# Side-chain replacements in a minibinder against a Candida C2H2-type domain-containing protein

The target was a C2H2-type domain-containing protein from Candida.

Target sequence: MSKRVREEKEEEEQSTNSRITGDQSILCNYHPCFNQAFEDYQQYHLHVVSIHEHTCESCLKVFPNKSFLSLHIDENHNPLLQIKQERGDKIFKCYTESCKAVFSNPKERKHHLIEIHNYPIDYPFNIVNDGI

Starting minibinder: MTIEEYVESDPEFREVYIQIIPFFLSRMREAERKIRRRHILKSEEEIQRMIREAKEELYEEMMEQFEELHEIFAQ

Co-folded model of the target and the binder:
């Protein structure tokens, strides 16, 4: 028997993210699931935790992990960092959590990732802005 | 010049200052939703304690951002 912490589903707020069909299936309408069906709330909660845990609540984009979500929020939604960028401060952090490098623009970060961390030239470097 | 004086006299400072507030209010709402989603078997009293603690941490972070904004303009 699998024992994951089951998240409570508040019907008022959570009903916008799921619905119950006539056969009692629960549909996930988070982007990009597009109505994937689940038989009970336990399976739905496990799905949400494993797939949608790293969703930006401001723009609903999904990210591979907590680190990319944090970078996305900083670069796209944080007013303090936006004014710092406009004034020339370095706000674009390296994708590698153990690396402390910070850059003035995404192009410099891309060059660093390729040169220092051996990222492929065709890596989807826009993932921080666009999500998965 | 104080934060209050900047808010009254500098439109660029004021615009960023007033945007930080809803950014953190949104983060506080997200923290509450995440806590309730992850702790459905906890008592309401314990859930409210977790929510209060998370909101206090976010409030402290918001105050730190106001101070950093102040430092940027005061340099």
């Amino acid at each position: 028997m699998s024992k994951r912490v089951r998240e409570e589903k508040e019907e008022e707020e959570q009903s916008t993210n799921s619905r119950i069909t006539g056969d009692q299936s629960i549909l996930c309408n988070y982007h990009p699931c597009f109505n994937q069906a689940f038989e009970d709330y336990q399976q739905y909660h496990l799905h949400v935790v494993s797939i949608h845990e790293h969703t930006c609540e401001s723009c609903l984009k999904v990210f591979p992990n907590k680190s990319f979500l944090s970078l996305h929020i900083d670069e796209n939604h944080n007013p303090l960092l936006q004014i710092k960028q406009e004034r020339g401060d370095k706000i674009f952090k390296c994708y590698t959590e153990s690396c402390k490098a910070v850059f003035s623009n995404p192009k410099e970060r891309k060059h660093h990732l390729i040169e220092i961390h051996n990222y492929p030239i065709d890596y989807p470097f826009n993932i921080v802005n666009d999500g998965i | 010049m104080t934060i209050e004086e900047y808010v009254e006299s500098d439109p660029e400072f004021r615009e960023v200052y007033i945007q930080i507030i809803p950014f953190f209010l949104s983060r506080m709402r997200e923290a509450e939703r995440k806590i309730r989603r992850r702790h459905i078997l906890k008592s309401e009293e314990e859930i409210q304690r977790m929510i209060r603690e998370a909101k206090e941490e976010l409030y402290e972070e918001m105050m730190e951002q106001f101070e950093e904004l102040h430092e940027i303009f005061a340099q």

All structures and changes in binding described here were predicted by computer, and none was measured at the bench.

## Mutant 1: E30H

Replacing E30 with histidine in the binder's helix 2 left predicted binding about the same. The glutamate had rested against target E57, acid beside acid. Histidine kept that contact and added a hydrogen bond to E57, and the binder shifted on the target. The seemingly better pairing brought no clear advantage, so the starting design remained the parent sequence.

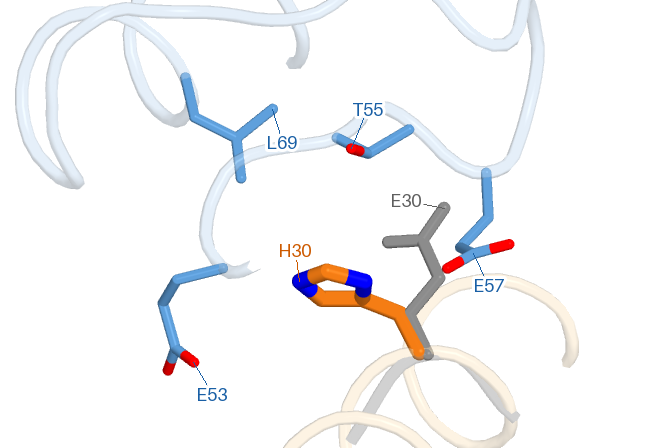
E30H near target E53, T55, E57 and L69, with the old binder laid onto the new pose, the old side chain in gray, the new one in orange and target residues in blue. Throughout, dashed lines are the polar contacts of just the one model drawn; some don't hold up in repeat predictions, and the text doesn't count them.

## Mutant 2: F23L and F73E

The pair F23L, in helix 2, and F73E, in helix 3, was predicted to diminish binding greatly. Binder F23 had lain against target I73, H77, N78 and P79, and binder F73 against target R87. The mutant could not be placed reliably on the target. Glutamate might have been expected to pair with the arginine, but losing one or both aromatic rings apparently mattered more. Neither replacement was kept.

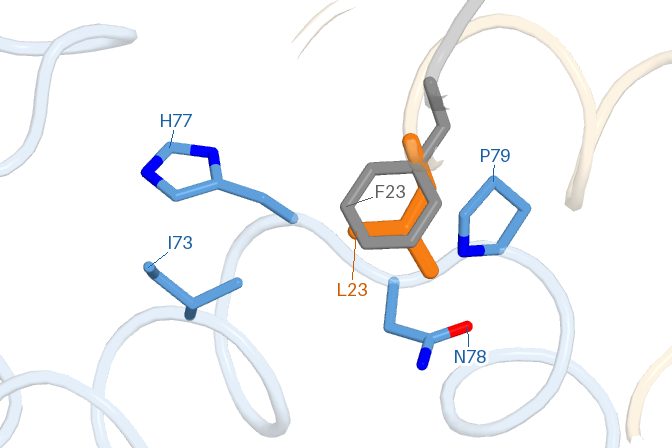
F23L laid onto the earlier pose, with target I73, H77, N78 and P79.

## Mutant 3: E30S and Y59F

With E30S in helix 2 and Y59F in helix 3, the design ranked higher and became the parent sequence. Serine still touched target E57 but carried no negative charge, while binder position 59 made no lasting target contact as either residue. Relief of charge repulsion was a possible reason, though histidine had also removed the acid without benefit. Serine's small size, or an effect of F59 within the binder, may have made the difference.

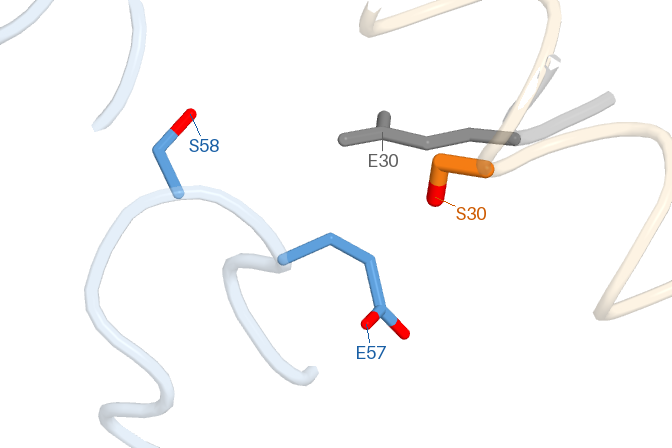
E30S beside target E57 and S58.

## Mutant 4: R33H and I72G

Combining R33H in helix 2 with I72G in helix 3 was expected to reduce affinity sharply, and the pair was dropped. In the parent sequence, R33 formed a salt bridge with target E57, and I72 leaned on target K84 and R87. No dependable arrangement emerged for the mutant. Histidine is shorter than arginine and mostly neutral, and glycine removes a packing surface while loosening a helix, so either could have been responsible.

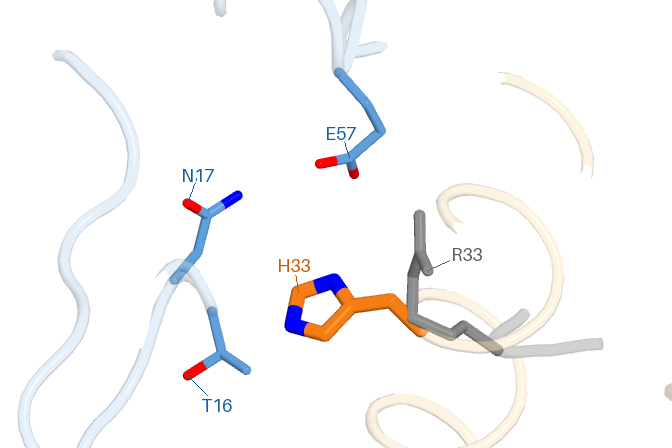
R33H with target T16, N17 and E57.

## Mutant 5: F23Y and R37L

The helix 2 replacements F23Y and R37L ranked about level with the parent sequence, which was retained. Tyrosine preserved the ring's contacts with target I73, H77, N78 and P79 and added a hydrogen bond to N78. Binder R37 had hydrogen-bonded to target Y30, touched V48 and formed a salt bridge with E57, whereas leucine, in a shifted pose, only packed against Y30 and V48. A gain at one site may have offset a loss at the other, or both may have been neutral.

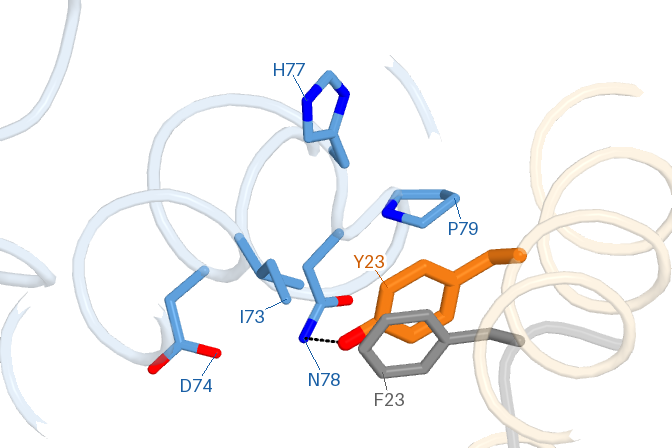
F23Y among target I73, D74, H77, N78 and P79.

## Mutant 6: F23I and R33N

A mutant carrying F23I and R33N in helix 2 was predicted to bind more weakly. Of the ring's target partners, isoleucine reached only P79. Asparagine gave up the salt bridge to target E57 and merely grazed N17. The binder moved, bringing its R38 and L41 to target Y41 while its R37 lost the bridge to target E57 and its I40 left target H45. Both shorter side chains plausibly contributed, and neither was carried forward.

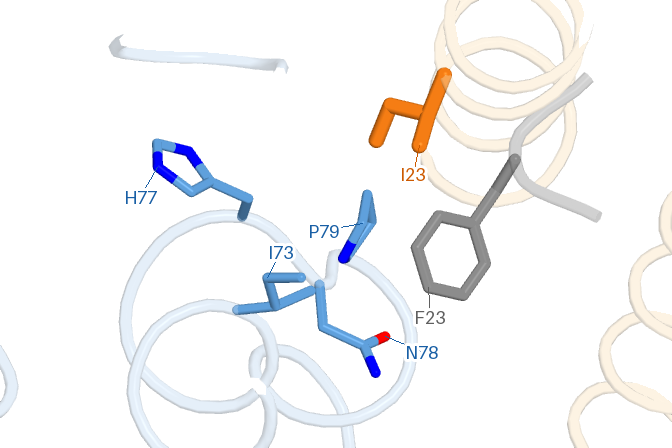
F23I with target I73, H77, N78 and P79.

## Mutant 7: F73P

On its own, F73P near the end of helix 3 ranked far lower and was discarded. The phenylalanine had covered part of target R87, and with proline the complex had no trustworthy geometry. Proline lacks both a broad aromatic face and the backbone NH that a helix uses for hydrogen bonding, so lost packing and a distorted helix end were both possible causes.

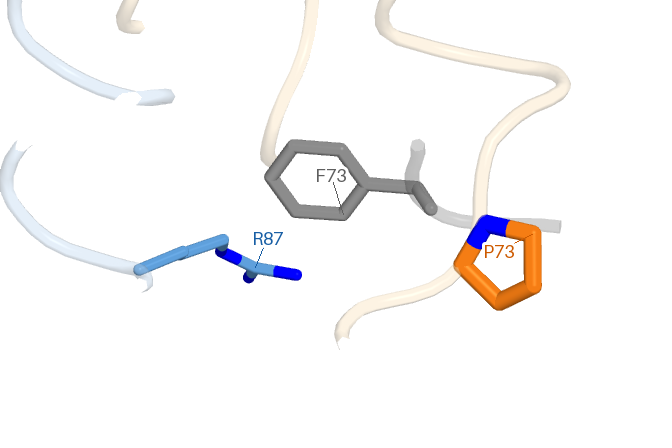
F73P laid onto the earlier pose, next to target R87.

## Mutant 8: V16Y and F23M

A large drop in affinity was predicted for V16Y with F23M, both in helix 2. Binder V16 had fitted against target P79 and I83, beside the patch held by binder F23. The mutant's position was too uncertain for its contacts to be read. Tyrosine may have been too bulky for the valine's place, or flexible methionine a poor substitute for a flat ring. The parent sequence stayed as it was.

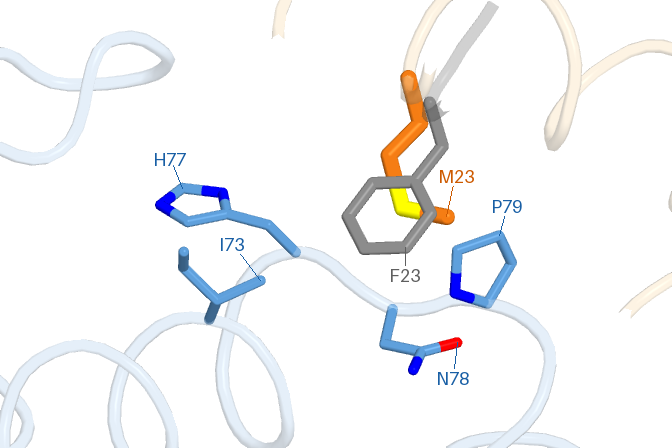
F23M with target I73, H77, N78 and P79.

## Mutant 9: L41R and F73Q

Together, L41R in the loop after helix 2 and F73Q in helix 3 were predicted to diminish binding severely, and were not kept. Binder L41 had touched target E11, in an acidic stretch that might have suited arginine, yet the mutant found no convincing placement. Loss of the ring against target R87 fitted the earlier results at binder position 73, although the loop replacement could have shared the blame.

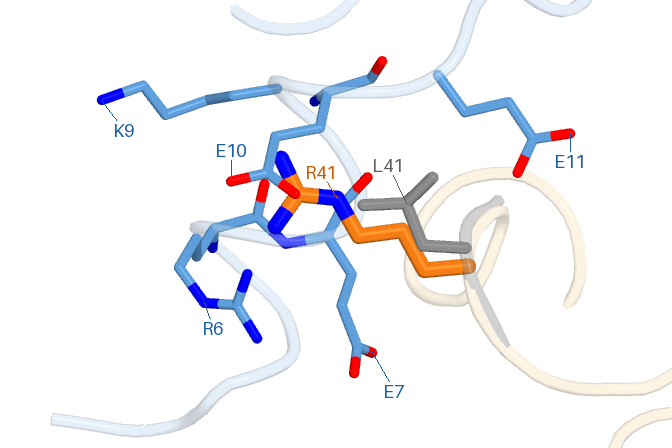
L41R laid onto the earlier pose, near target R6, E7, K9, E10 and E11.

## Mutant 10: I40R

The loop replacement I40R made little difference to expected affinity and was not adopted. Isoleucine had packed against target H45, which arginine only brushed. That contact therefore seemed to contribute little.

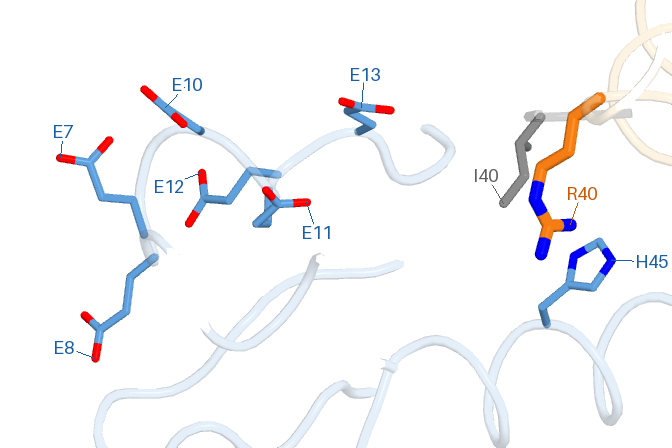
I40R with target H45 and nearby glutamates, including E7, E10 and E13.

## Mutant 11: K42R

Further along the loop, K42R ranked much like the parent sequence, which again stood. The positive charge was conserved, and neither residue held a consistent target contact. Binder I40 lost its contact with target H45, once more at no evident cost.

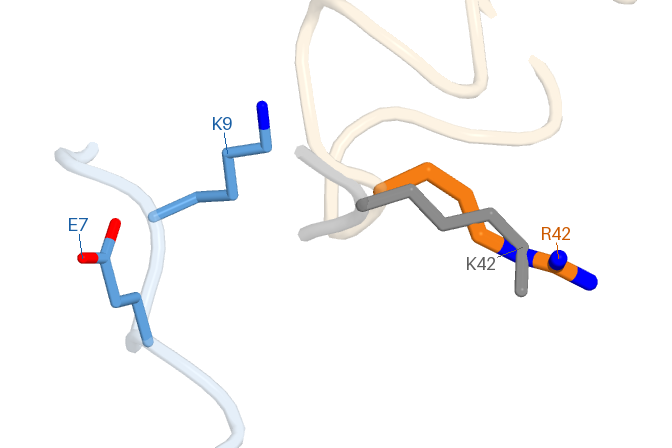
K42R near target E7 and K9.

## Mutant 12: I18Y

The helix 2 replacement I18Y was predicted to boost binding and entered the parent sequence. Neither isoleucine nor tyrosine made steady contact with the target. The binder settled differently, its F73 gaining contact with target I83 and its R37 losing the hydrogen bond to target Y30. The effect was presumably indirect, and the contacts did not clearly explain it.

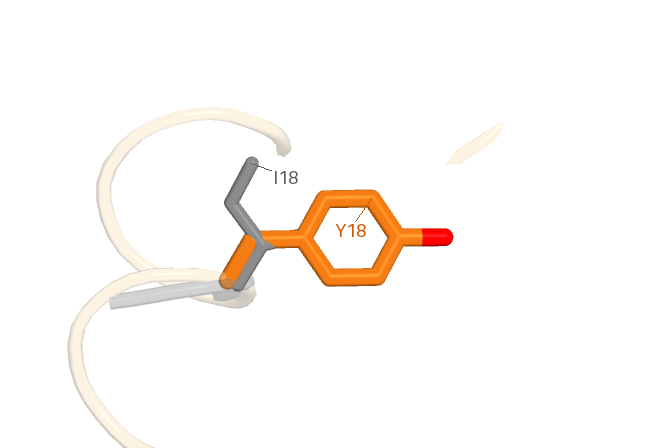
I18Y with the old binder laid onto the new pose and no target residue close enough to be drawn.

## Mutant 13: I20L

With I20L in helix 2, the binder was predicted to bind far more weakly, so isoleucine stayed. It had touched target P79, while leucine touched both P79 and L80. Elsewhere, binder Q65 gained a hydrogen bond to target N78, and binder R37 stopped packing against target Y30. These modest changes did not account for so large a loss, though the site may have depended on isoleucine's branching close to the backbone.

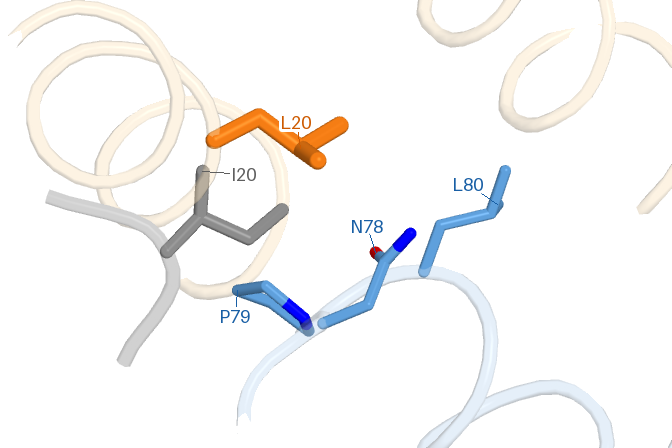
I20L beside target N78, P79 and L80.

## Mutant 14: I20L and Q65D

Pairing I20L with Q65D in helix 3 ranked lower than the parent sequence, and both were set aside. Binder position 20 still met target P79, and position 65 still met target L80. Packing was lost between binder R38 and target E53, and between binder F73 and target I83. The drop was smaller than with I20L alone, suggesting that aspartate partly compensated for the leucine, by a route the contacts did not reveal.

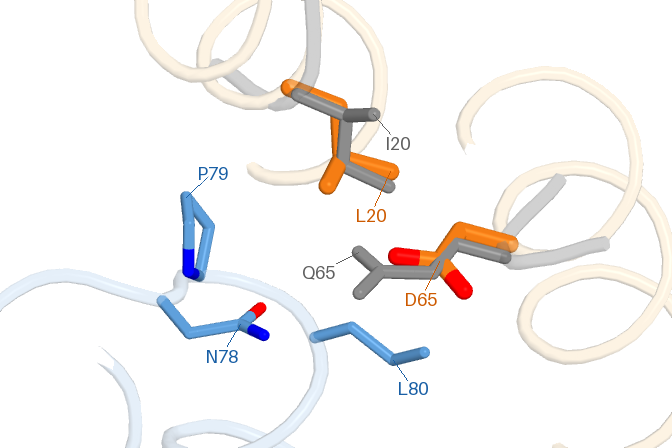
I20L and Q65D with target N78, P79 and L80.

## Mutant 15: R27M and H39Y

The combination of R27M in helix 2 and H39Y in the loop was expected to enhance affinity, and both joined the parent sequence. Neither position engaged the target consistently, before or after. Binder S30 gained a hydrogen bond to target E57, while binder F73 lost contact with target I83. The replacements may have adjusted how helix 2 and the loop were presented, but their shares could not be separated.

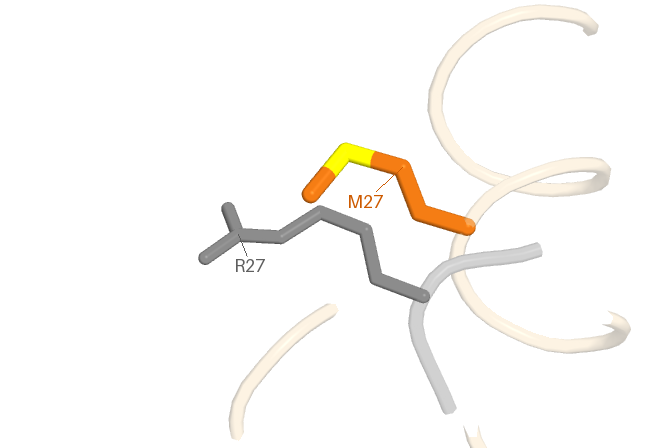
R27M, with no target residue near enough to be drawn.

## Mutant 16: R33N and F73Q

The design ranked far lower with R33N in helix 2 and F73Q in helix 3, and neither was retained. The salt bridge from binder R33 to target E57 and the packing of binder F73 against target R87 both dwindled to glancing contacts. Binder E12, K34 and E68 also stopped packing against target I83, E57 and L80, respectively. New contacts from binder I20 to target L80 and binder Q65 to target N78 apparently could not make up for weakening two separate parts of the interface.

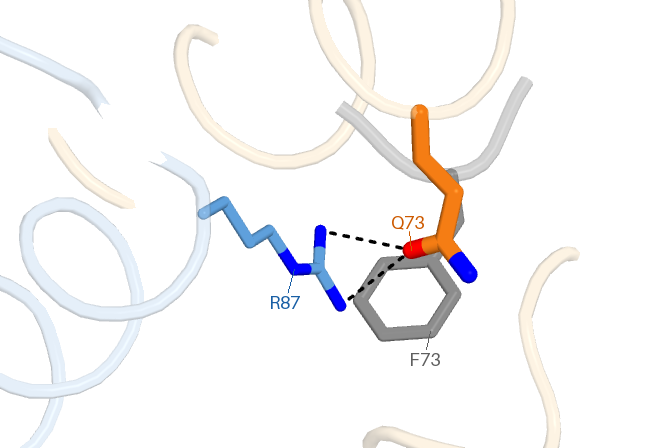
F73Q next to target R87.

## Mutant 17: K42A

Predicted binding was essentially unchanged by K42A, and the parent sequence kept its lysine. Neither residue at this loop position had a stable target partner. Taken with K42R, this suggested that neither length nor positive charge mattered much there.

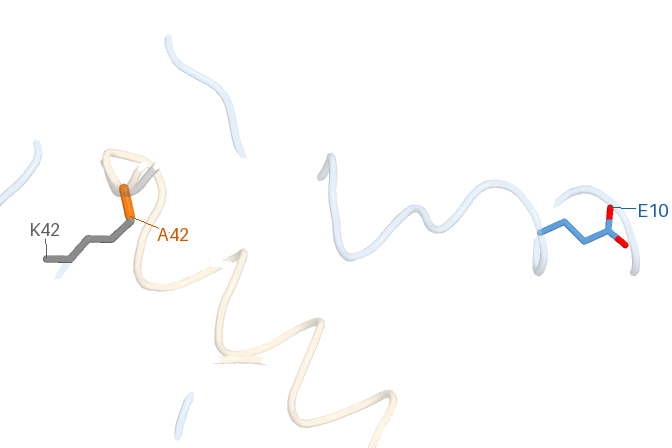
K42A near target E10.

## Mutant 18: E46D and I47M

In helix 3, E46D with I47M was predicted to diminish binding, and the pair was dropped. Neither position made regular target contact in either design. However, binder K34 lost its packing against target E57, and binder R37 lost a backbone hydrogen bond to target Y44 and its contact with H52. Aspartate favors helices less than glutamate, and methionine packs differently from isoleucine, so either might have disturbed the neighboring loop and the end of helix 2.

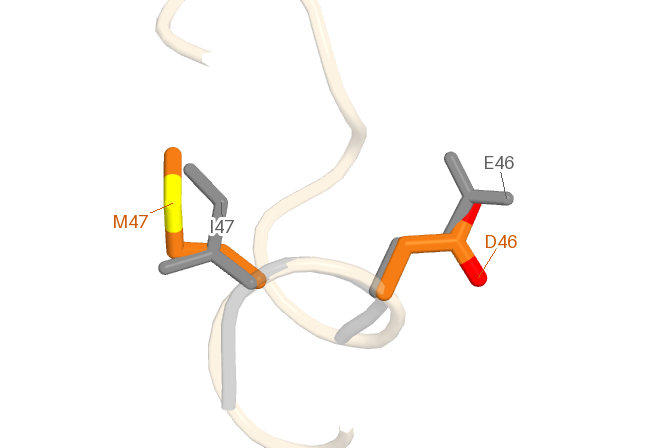
E46D and I47M with the old binder laid onto the new pose and no target residue close enough to be drawn.

## The final design

The best design was mutant 15, which carried I18Y, R27M, E30S, H39Y and Y59F and was predicted to bind far more tightly than the starting minibinder. Of these replacements, only S30 steadily touched the target.

Final sequence: MTIEEYVESDPEFREVYYQIIPFFLSMMRSAERKIRRRYILKSEEEIQRMIREAKEELFEEMMEQFEELHEIFAQ

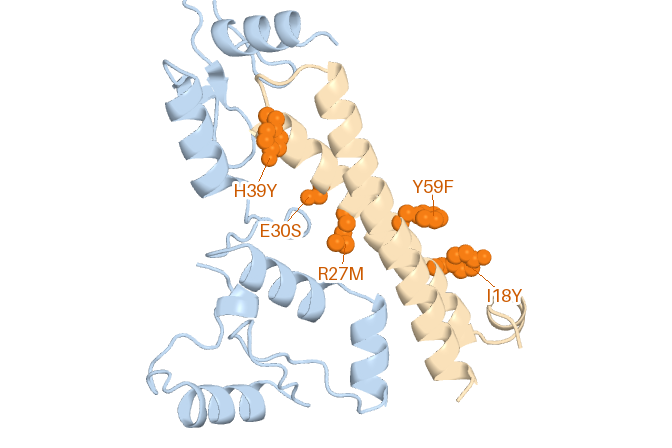
The whole final complex, with the target in pale blue, the binder in pale orange and the side chains that differ from the start as orange spheres.

## What this target wants from a binder

The predictions favored closely fitted, largely nonpolar side chains against the target surface from I73 to R87. Binder V16, Q19, I20 and F23 gathered around target P79, binder Q65, E68 and L69 met target L80, and binder I72 and F73 lay against target R87. Salt bridges from binder E12 to target R87 and binder E68 to target K84 flanked this patch. Isoleucine was strongly preferred to leucine at binder position 20. Every mutant lacking an aromatic ring at 23 or 73 ranked lower, although only F73P was tested alone.

Around target E53 and E57, the predictions favored long, basic binder side chains at 33, 34, 37 and 38, with a small, neutral serine at 30. Binder R37 also reached target Y30, V48 and H52, though leucine was tolerated there alongside F23Y. In the loop, binder I40 and L41 covered target Y41, while position 42 accepted both replacements tried.

The predictions argued against shortening binder R33, putting glycine or proline at 72 or 73, and enlarging V16, with the caution that most of this evidence came from paired replacements. They also favored attention to positions outside the interface, since every step up in rank included a replacement with no steady target contact.